# Reshaping a minibinder against a DUF3168 protein, swap by swap

The target is a DUF3168 domain-containing protein from Hyphomicrobiales.

Target sequence: MASPEAFDVIVDQIADRWTTTPVVFENDAFDLPETPAPFIYVEVFGDFFGQASIGDEPRDNNLWREGGQADFHVMTPNGTGSREARSLASQIAGLFRGQDIAGVSFLDASIGAGDPGRAFAGYYAMTATVNFERDE

Starting minibinder: DDDDETVAELVEAVLRAAEESPTALWPFLAERVRRDPERALRRLARADREGLFGENADLVRWMINVLAALHARRERRRQ

Here is the predicted structure of the unmutated complex.
């Protein structure tokens, strides 16, 4: 489970810096338009949360490290090829990859065929995945 | 908004952006919502309710709803 803090950093970076398409998140209430239009569906996963320091007091003075990944599923209308999807995936990955943003370190990124956890009829999916870590 | 863009001017600009492409429409809507979220969302929702976006209503309504959800999420954090 990704922390609310890590999730909020992702939301804010998108709200502040992403200008090309709508972006929707897990469990957002929305109806897709009848005619498909490009958008990004974001899923955020926690991979681990564990103690990163040793020898300090066992209370909250120890470093605790969250690791996870953000999947940016670039959804484009079926039958329009993959160039736009690849371009958008590269752009959204570049918004995060290799940056420290509000206490979250965004690390490696990859782009590949998408498999979002939710179905979107009429769309082709290409996913940019960005790993992150956050110390508490 | 007395000296500002009329509703007709707003609607015309939205329709012009929508005719160009969804990727032209989104930044236009997002910028207006960013500048004054509650006013922009209210005016856009009213125009949609009055049927002023015509054949583009489905697309515009979806984008308005996405922007409204984002604004609401960020507002809840401030409270």
């Amino acid at each position: 489970m990704a922390s609310p803090e890590a999730f909020d950093v992702i939301v804010d970076q998108i709200a502040d810096r992403w200008t090309t398409t709508p972006v929707v998140f897990e469990n957002d209430a929305f109806d897709l338009p009848e005619t498909p239009a490009p958008f990004i569906y974001v899923e955020v996963f926690g991979d681990f949360f564990g103690q990163a320091s040793i020898g300090d007091e066992p209370r909250d003075n120890n470093l605790w490290r969250e690791g996870g990944q953000a999947d940016f599923h670039v959804m484009t209308p079926n039958g329009t090829g993959s160039r736009e999807a690849r371009s958008l995936a590269s752009q959204i990955a570049g918004l995060f990859r290799g940056q420290d943003i509000a206490g979250v370190s965004f690390l490696d990124a990859s782009i590949g065929a998408g498999d979002p956890g939710r179905a979107f009829a009429g769309y082709y999916a290409m996913t940019a995945t960005v790993n992150f870590e956050r110390d508490e | 908004d007395d000296d500002d863009e009329t509703v007709a001017e707003l609607v015309e600009a939205v329709l012009r952006a929508a005719e160009e492409s969804p990727t032209a429409l989104w930044p236009f809507l997002a910028e207006r919502v960013r500048r004054d979220p509650e006013r922009a969302l209210r005016r856009l929702a009213r125009a949609d309710r009055e049927g002023l976006f015509g054949e583009n209503a489905d697309l515009v309504r979806w984008m308005i709803n996405v922007l409204a959800a984002l604004h609401a999420r960020r507002e809840r954090r401030r409270q």

All structures and binding effects described here are computed predictions, not laboratory measurements.

## 1. R77P

Swapping R77 for proline is predicted to weaken binding greatly. This arginine, in the binder's fourth helix, forms salt bridges with the target's D8 and D12, whereas proline makes no lasting contact. Lost charge pairing, helix distortion or both may be responsible.

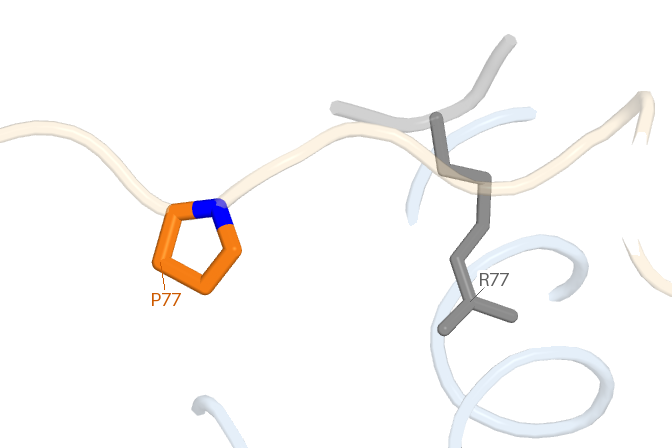
R77P, with the old binder overlaid on the new pose and no target residue near enough to draw; close-ups show old side chains in gray, new ones in orange and target residues in blue. Throughout, dashed lines are the polar contacts of just the one model drawn; the description keeps to bonds found in a majority of the models.

## 2. D58H

D58H gives a far poorer predicted binder. In the fourth helix, D58 rests against the target's P33 and hydrogen-bonds to the backbone of E34. Histidine touches both loop residues but loses that bond, which contact alone apparently cannot replace.

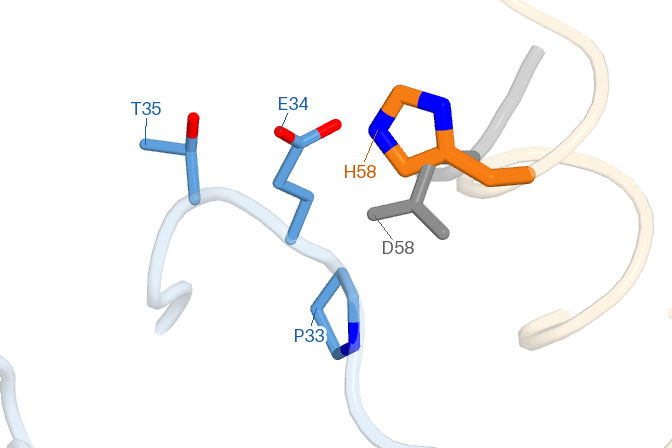
D58H beside target residues P33, E34 and T35.

## 3. T23N

T23N, in the second helix, is predicted to weaken binding. Threonine only grazes the target's T20, P38 and E84, while asparagine hydrogen-bonds to E84. The contacts do not explain the decline, but a new hydrogen bond is evidently no guarantee of improvement.

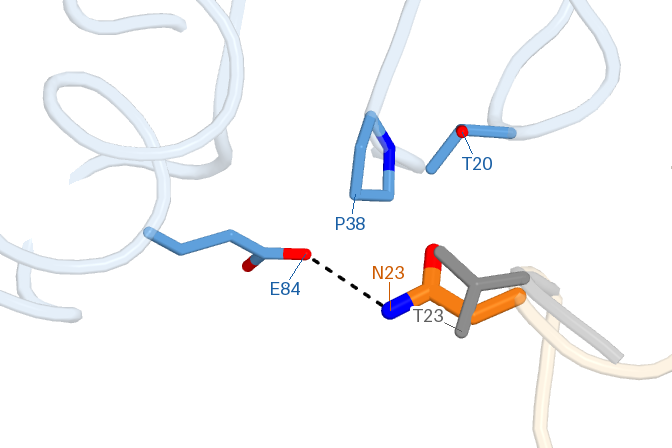
T23N with target residues T20, P38 and E84.

## 4. W26Y

With W26Y, predicted binding strengthens, and this candidate becomes the parent. From the second helix, tryptophan covers the target's T19–P22 loop and hydrogen-bonds to the T21 backbone. Tyrosine gives up that bond and the T20 contact, while the binder's A30 now meets T19. The smaller ring may let the helix settle more comfortably against the loop.

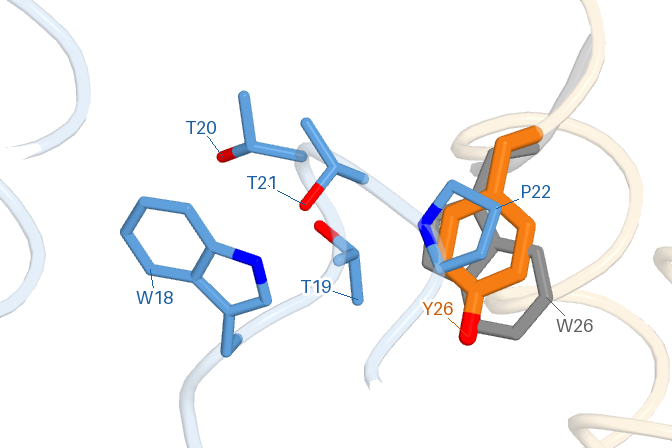
W26Y against target residues W18 to P22.

## 5. Y26L

The Y26L candidate is a much poorer predicted binder, so tyrosine stays. Leucine reaches the same target residues, T19, T21 and P22, but the binder loses contacts elsewhere, including A30 with the target's T19. A branched side chain may seat the helix less well than a flat ring.

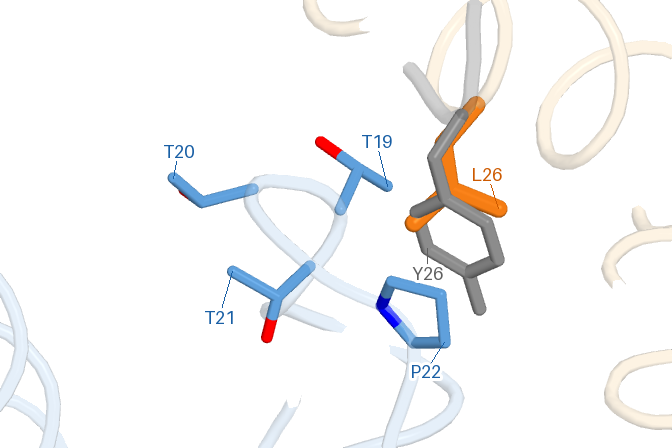
Y26L against target residues T19 to P22.

## 6. R73E

R73E leaves predicted binding essentially unchanged and is not kept. In the fourth helix, arginine touches the target's V11 and pairs with D28. Glutamate loses both interactions and sits near the like-charged D8. Tolerance of this charge reversal suggests that the salt bridge contributes little.

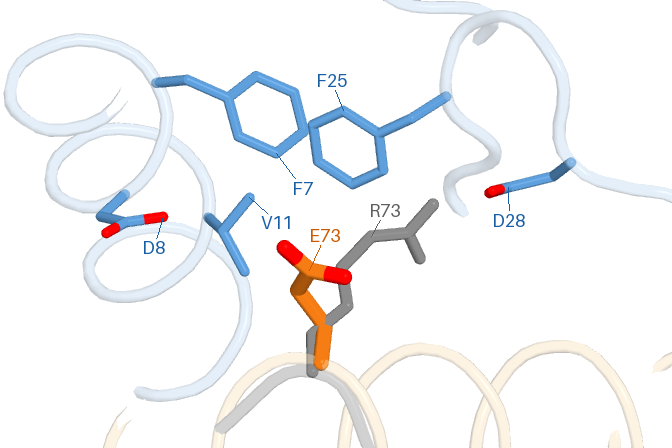
R73E among target residues F7, D8, V11, F25 and D28.

## 7. D58W

Tryptophan in place of D58 is predicted to weaken binding sharply. Like histidine, it lies against the target's P33 and E34 without the backbone hydrogen bond, and the binder's W62 again trades target L32 for F30. Bulk here seems to disturb the neighboring fit too.

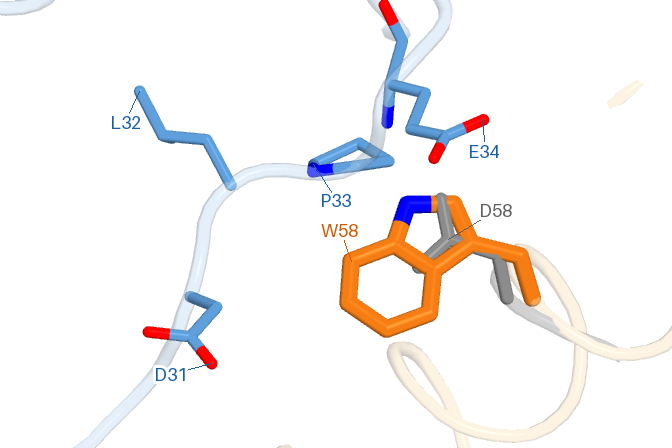
D58W beside target residues D31 to E34.

## 8. D58N and V66F

Together, D58N and V66F make a far poorer predicted binder. Asparagine touches the target's E34 but loses the hydrogen bond and the P33 contact. Further along the helix, phenylalanine extends valine's contact with target P22 to V23, V24 and F30. Neither swap can be blamed alone, although every replacement of D58 has lost the same bond.

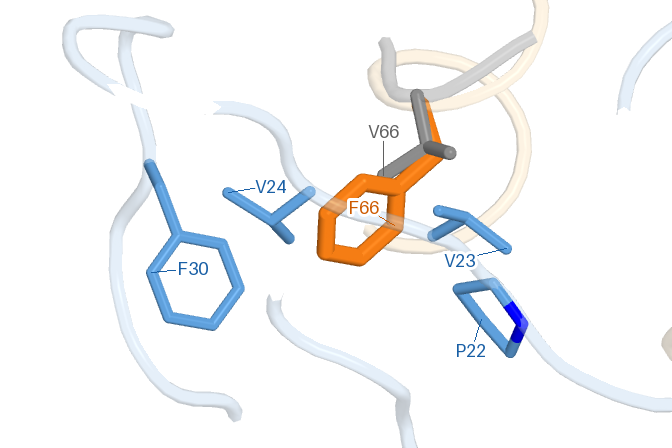
V66F with target residues P22, V23, V24 and F30.

## 9. R74P

R74P makes no appreciable difference to predicted binding, and the parent stands. Arginine bridges to the target's D12 and D16 and touches A15; proline holds no stable contact. New contacts, such as binder V66 with target V24, may compensate. Compared with R77P, this shows how differently similar-looking arginines can respond to the same swap.

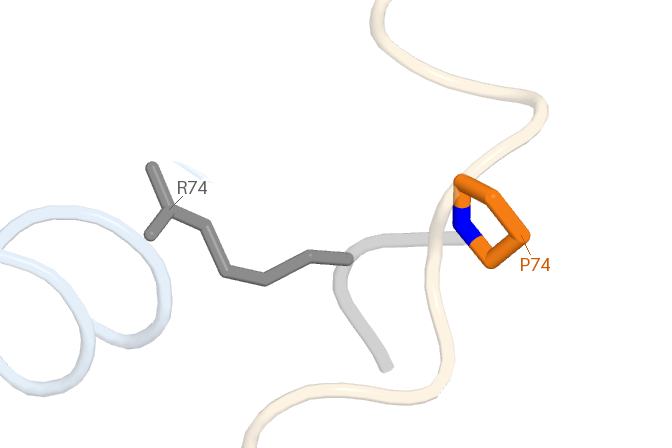
R74P, with the old binder overlaid on the new pose and no target residue near enough to draw.

## 10. M63L

Predicted binding weakens greatly with M63L. Both methionine and leucine reach from the fourth helix to the target's P22, so the contacts offer little explanation. Methionine's flexible, unbranched chain may fit where leucine's fork cannot.

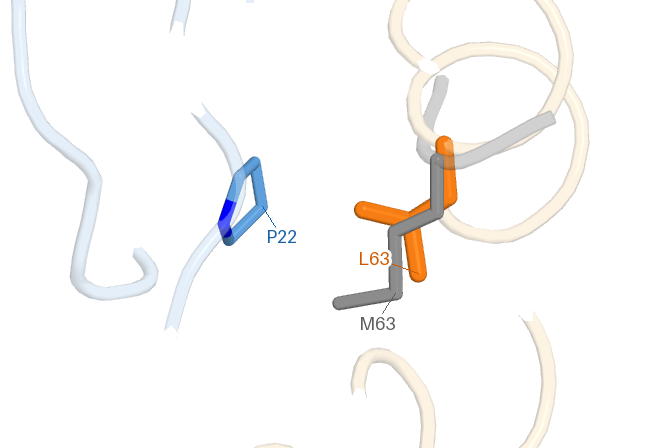
M63L next to the target's P22.

## 11. W62F

W62F is predicted to strengthen binding and is carried forward. Tryptophan, in the fourth helix, nestles among the target's P22, L32, P33 and F39. Phenylalanine retains these and adds V24 and F30, suggesting that a compact, nonpolar ring fits this hydrophobic pocket more fully.

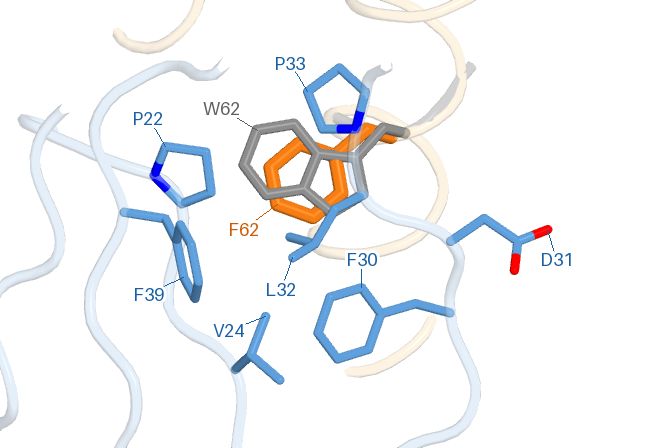
W62F among target residues P22, V24, F30 to P33 and F39.

## 12. F62Y

F62Y yields a poorer predicted binder than the new parent. Tyrosine keeps the target's P22, L32 and P33 but loses V24, F30 and F39. Its hydroxyl is probably hard to accommodate in these greasy surroundings.

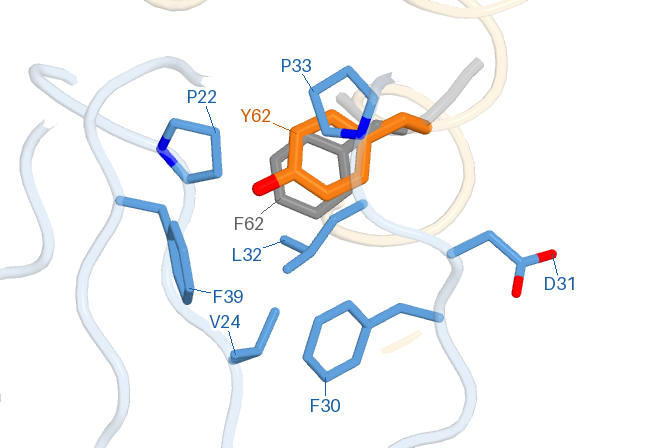
F62Y among target residues P22, V24, F30 to P33 and F39.

## 13. F62V

Shrinking F62 to valine is predicted to weaken binding substantially. Of the target's pocket residues, only F30 and P33 remain in contact. Valine is hydrophobic, but apparently too short to fill the space.

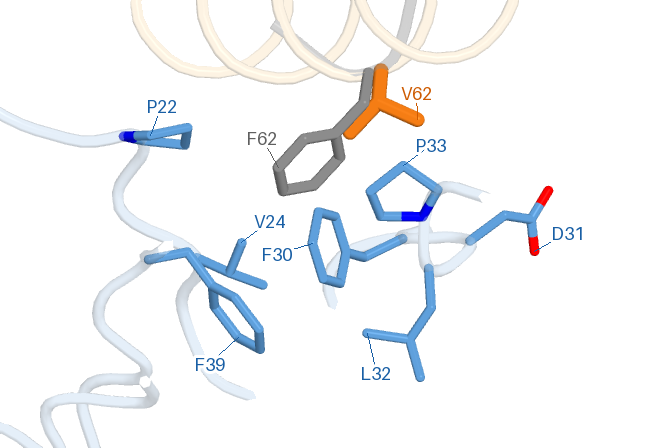
F62V with target residues P22, V24, F30 to P33 and F39.

## 14. P27S and L70Q

The candidate combining P27S and L70Q is a better predicted binder and takes over as parent. In the second helix, proline merely brushes the target's T19 and T20. Serine hydrogen-bonds to the T19 backbone, including through its own backbone, which has the amide hydrogen that proline lacks. In the fourth helix, leucine skims target V11 and F25, whereas glutamine rests on A15. The new bonds are a plausible cause, but neither swap is tested alone.

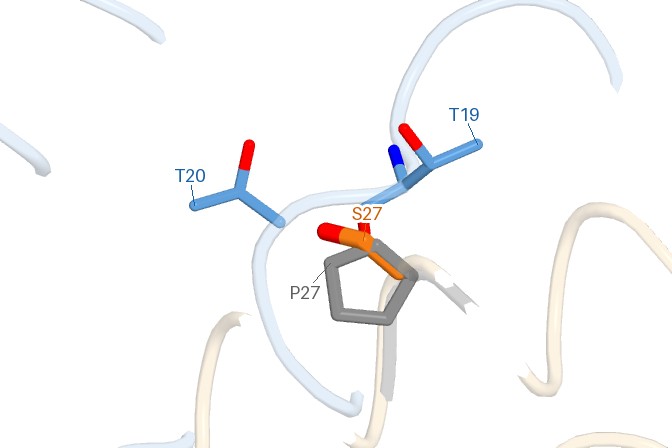
P27S beside target residues T19 and T20.

## 15. Y26D

Y26D is predicted to weaken binding. Aspartate hydrogen-bonds to the target's T21 backbone and touches T20 to P22, but loses T19. Tryptophan made that bond too, and also trailed tyrosine, so the fit of the ring seems to matter more.

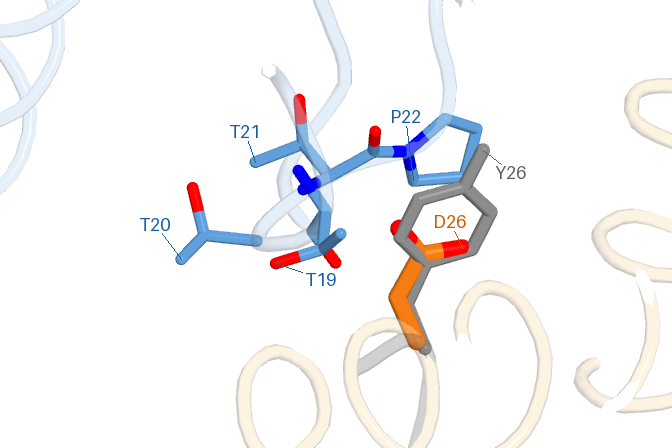
Y26D against target residues T19 to P22.

## 16. Y26F

Predicted binding holds about level with Y26F, and the parent keeps tyrosine. Phenylalanine covers the same target stretch, T19 to P22. The hydroxyl thus appears dispensable, with the six-membered ring doing the work.

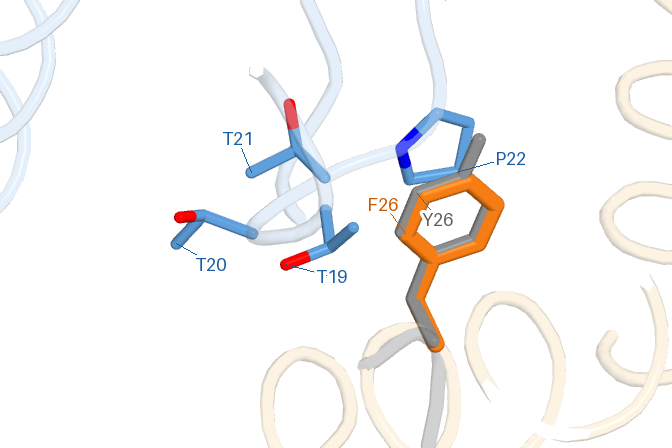
Y26F against target residues T19 to P22.

## 17. L59F and F62I

Pairing L59F with F62I gives a poorer predicted binder. At position 59, phenylalanine keeps leucine's contact with the target's P33 and adds A37. Isoleucine at 62 retains target F30 and P33 and gains D31, but loses P22, L32 and F39. This resembles the retreat seen with valine, though the two swaps' effects cannot be separated.

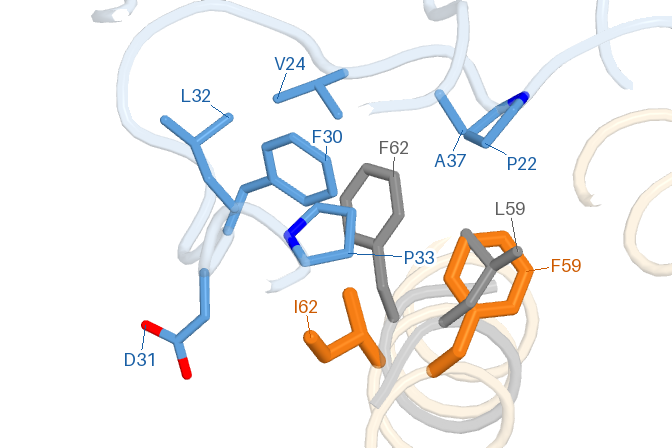
L59F and F62I with target residues P22, V24, F30 to P33 and A37.

## What this target wants

The best design is candidate 14, which carries W26Y, P27S, W62F and L70Q. It is a far better predicted binder than the starting design, and its interface is modelled with confidence.

Final minibinder: DDDDETVAELVEAVLRAAEESPTALYSFLAERVRRDPERALRRLARADREGLFGENADLVRFMINVLAAQHARRERRRQ

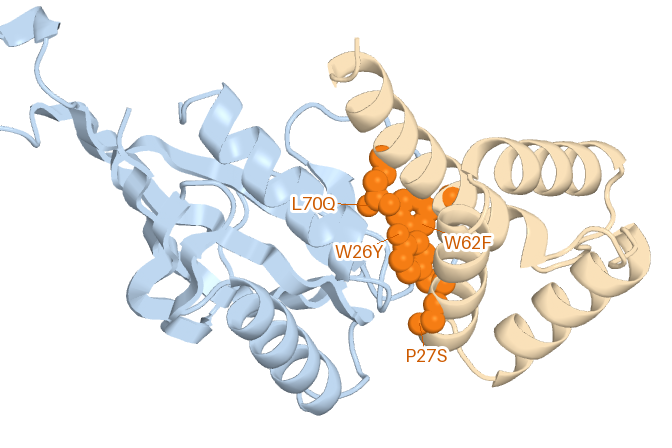
The final complex, with the target in pale blue, the binder in pale orange and side chains that differ from the start as orange spheres.

The predictions favor well-fitted aromatic rings at two binder positions. Position 26 suits tyrosine or phenylalanine, lying over the target's T19–P22 loop. Position 62 suits phenylalanine, in the pocket formed by the target's P22, F30, L32, P33 and F39. Tryptophan and the smaller, non-aromatic residues tried do less well at both, as does tyrosine at 62.

Around these rings, the predictions favor aspartate at 58 for its hydrogen bond to the target's E34 backbone, methionine at 63 against target P22, and threonine over asparagine at 23. Serine at 27, bonded to the target's T19 backbone, and glutamine at 70, against target A15, are supported only as a pair.

Along the target's acidic helix, arginine at 77 is worth keeping opposite D8 and D12, while the binder's R73 and R74 each tolerate the one swap tried. The changes most clearly to avoid are proline at 77, bulky rings at 58, leucine at 26 or 63, and valine at 62.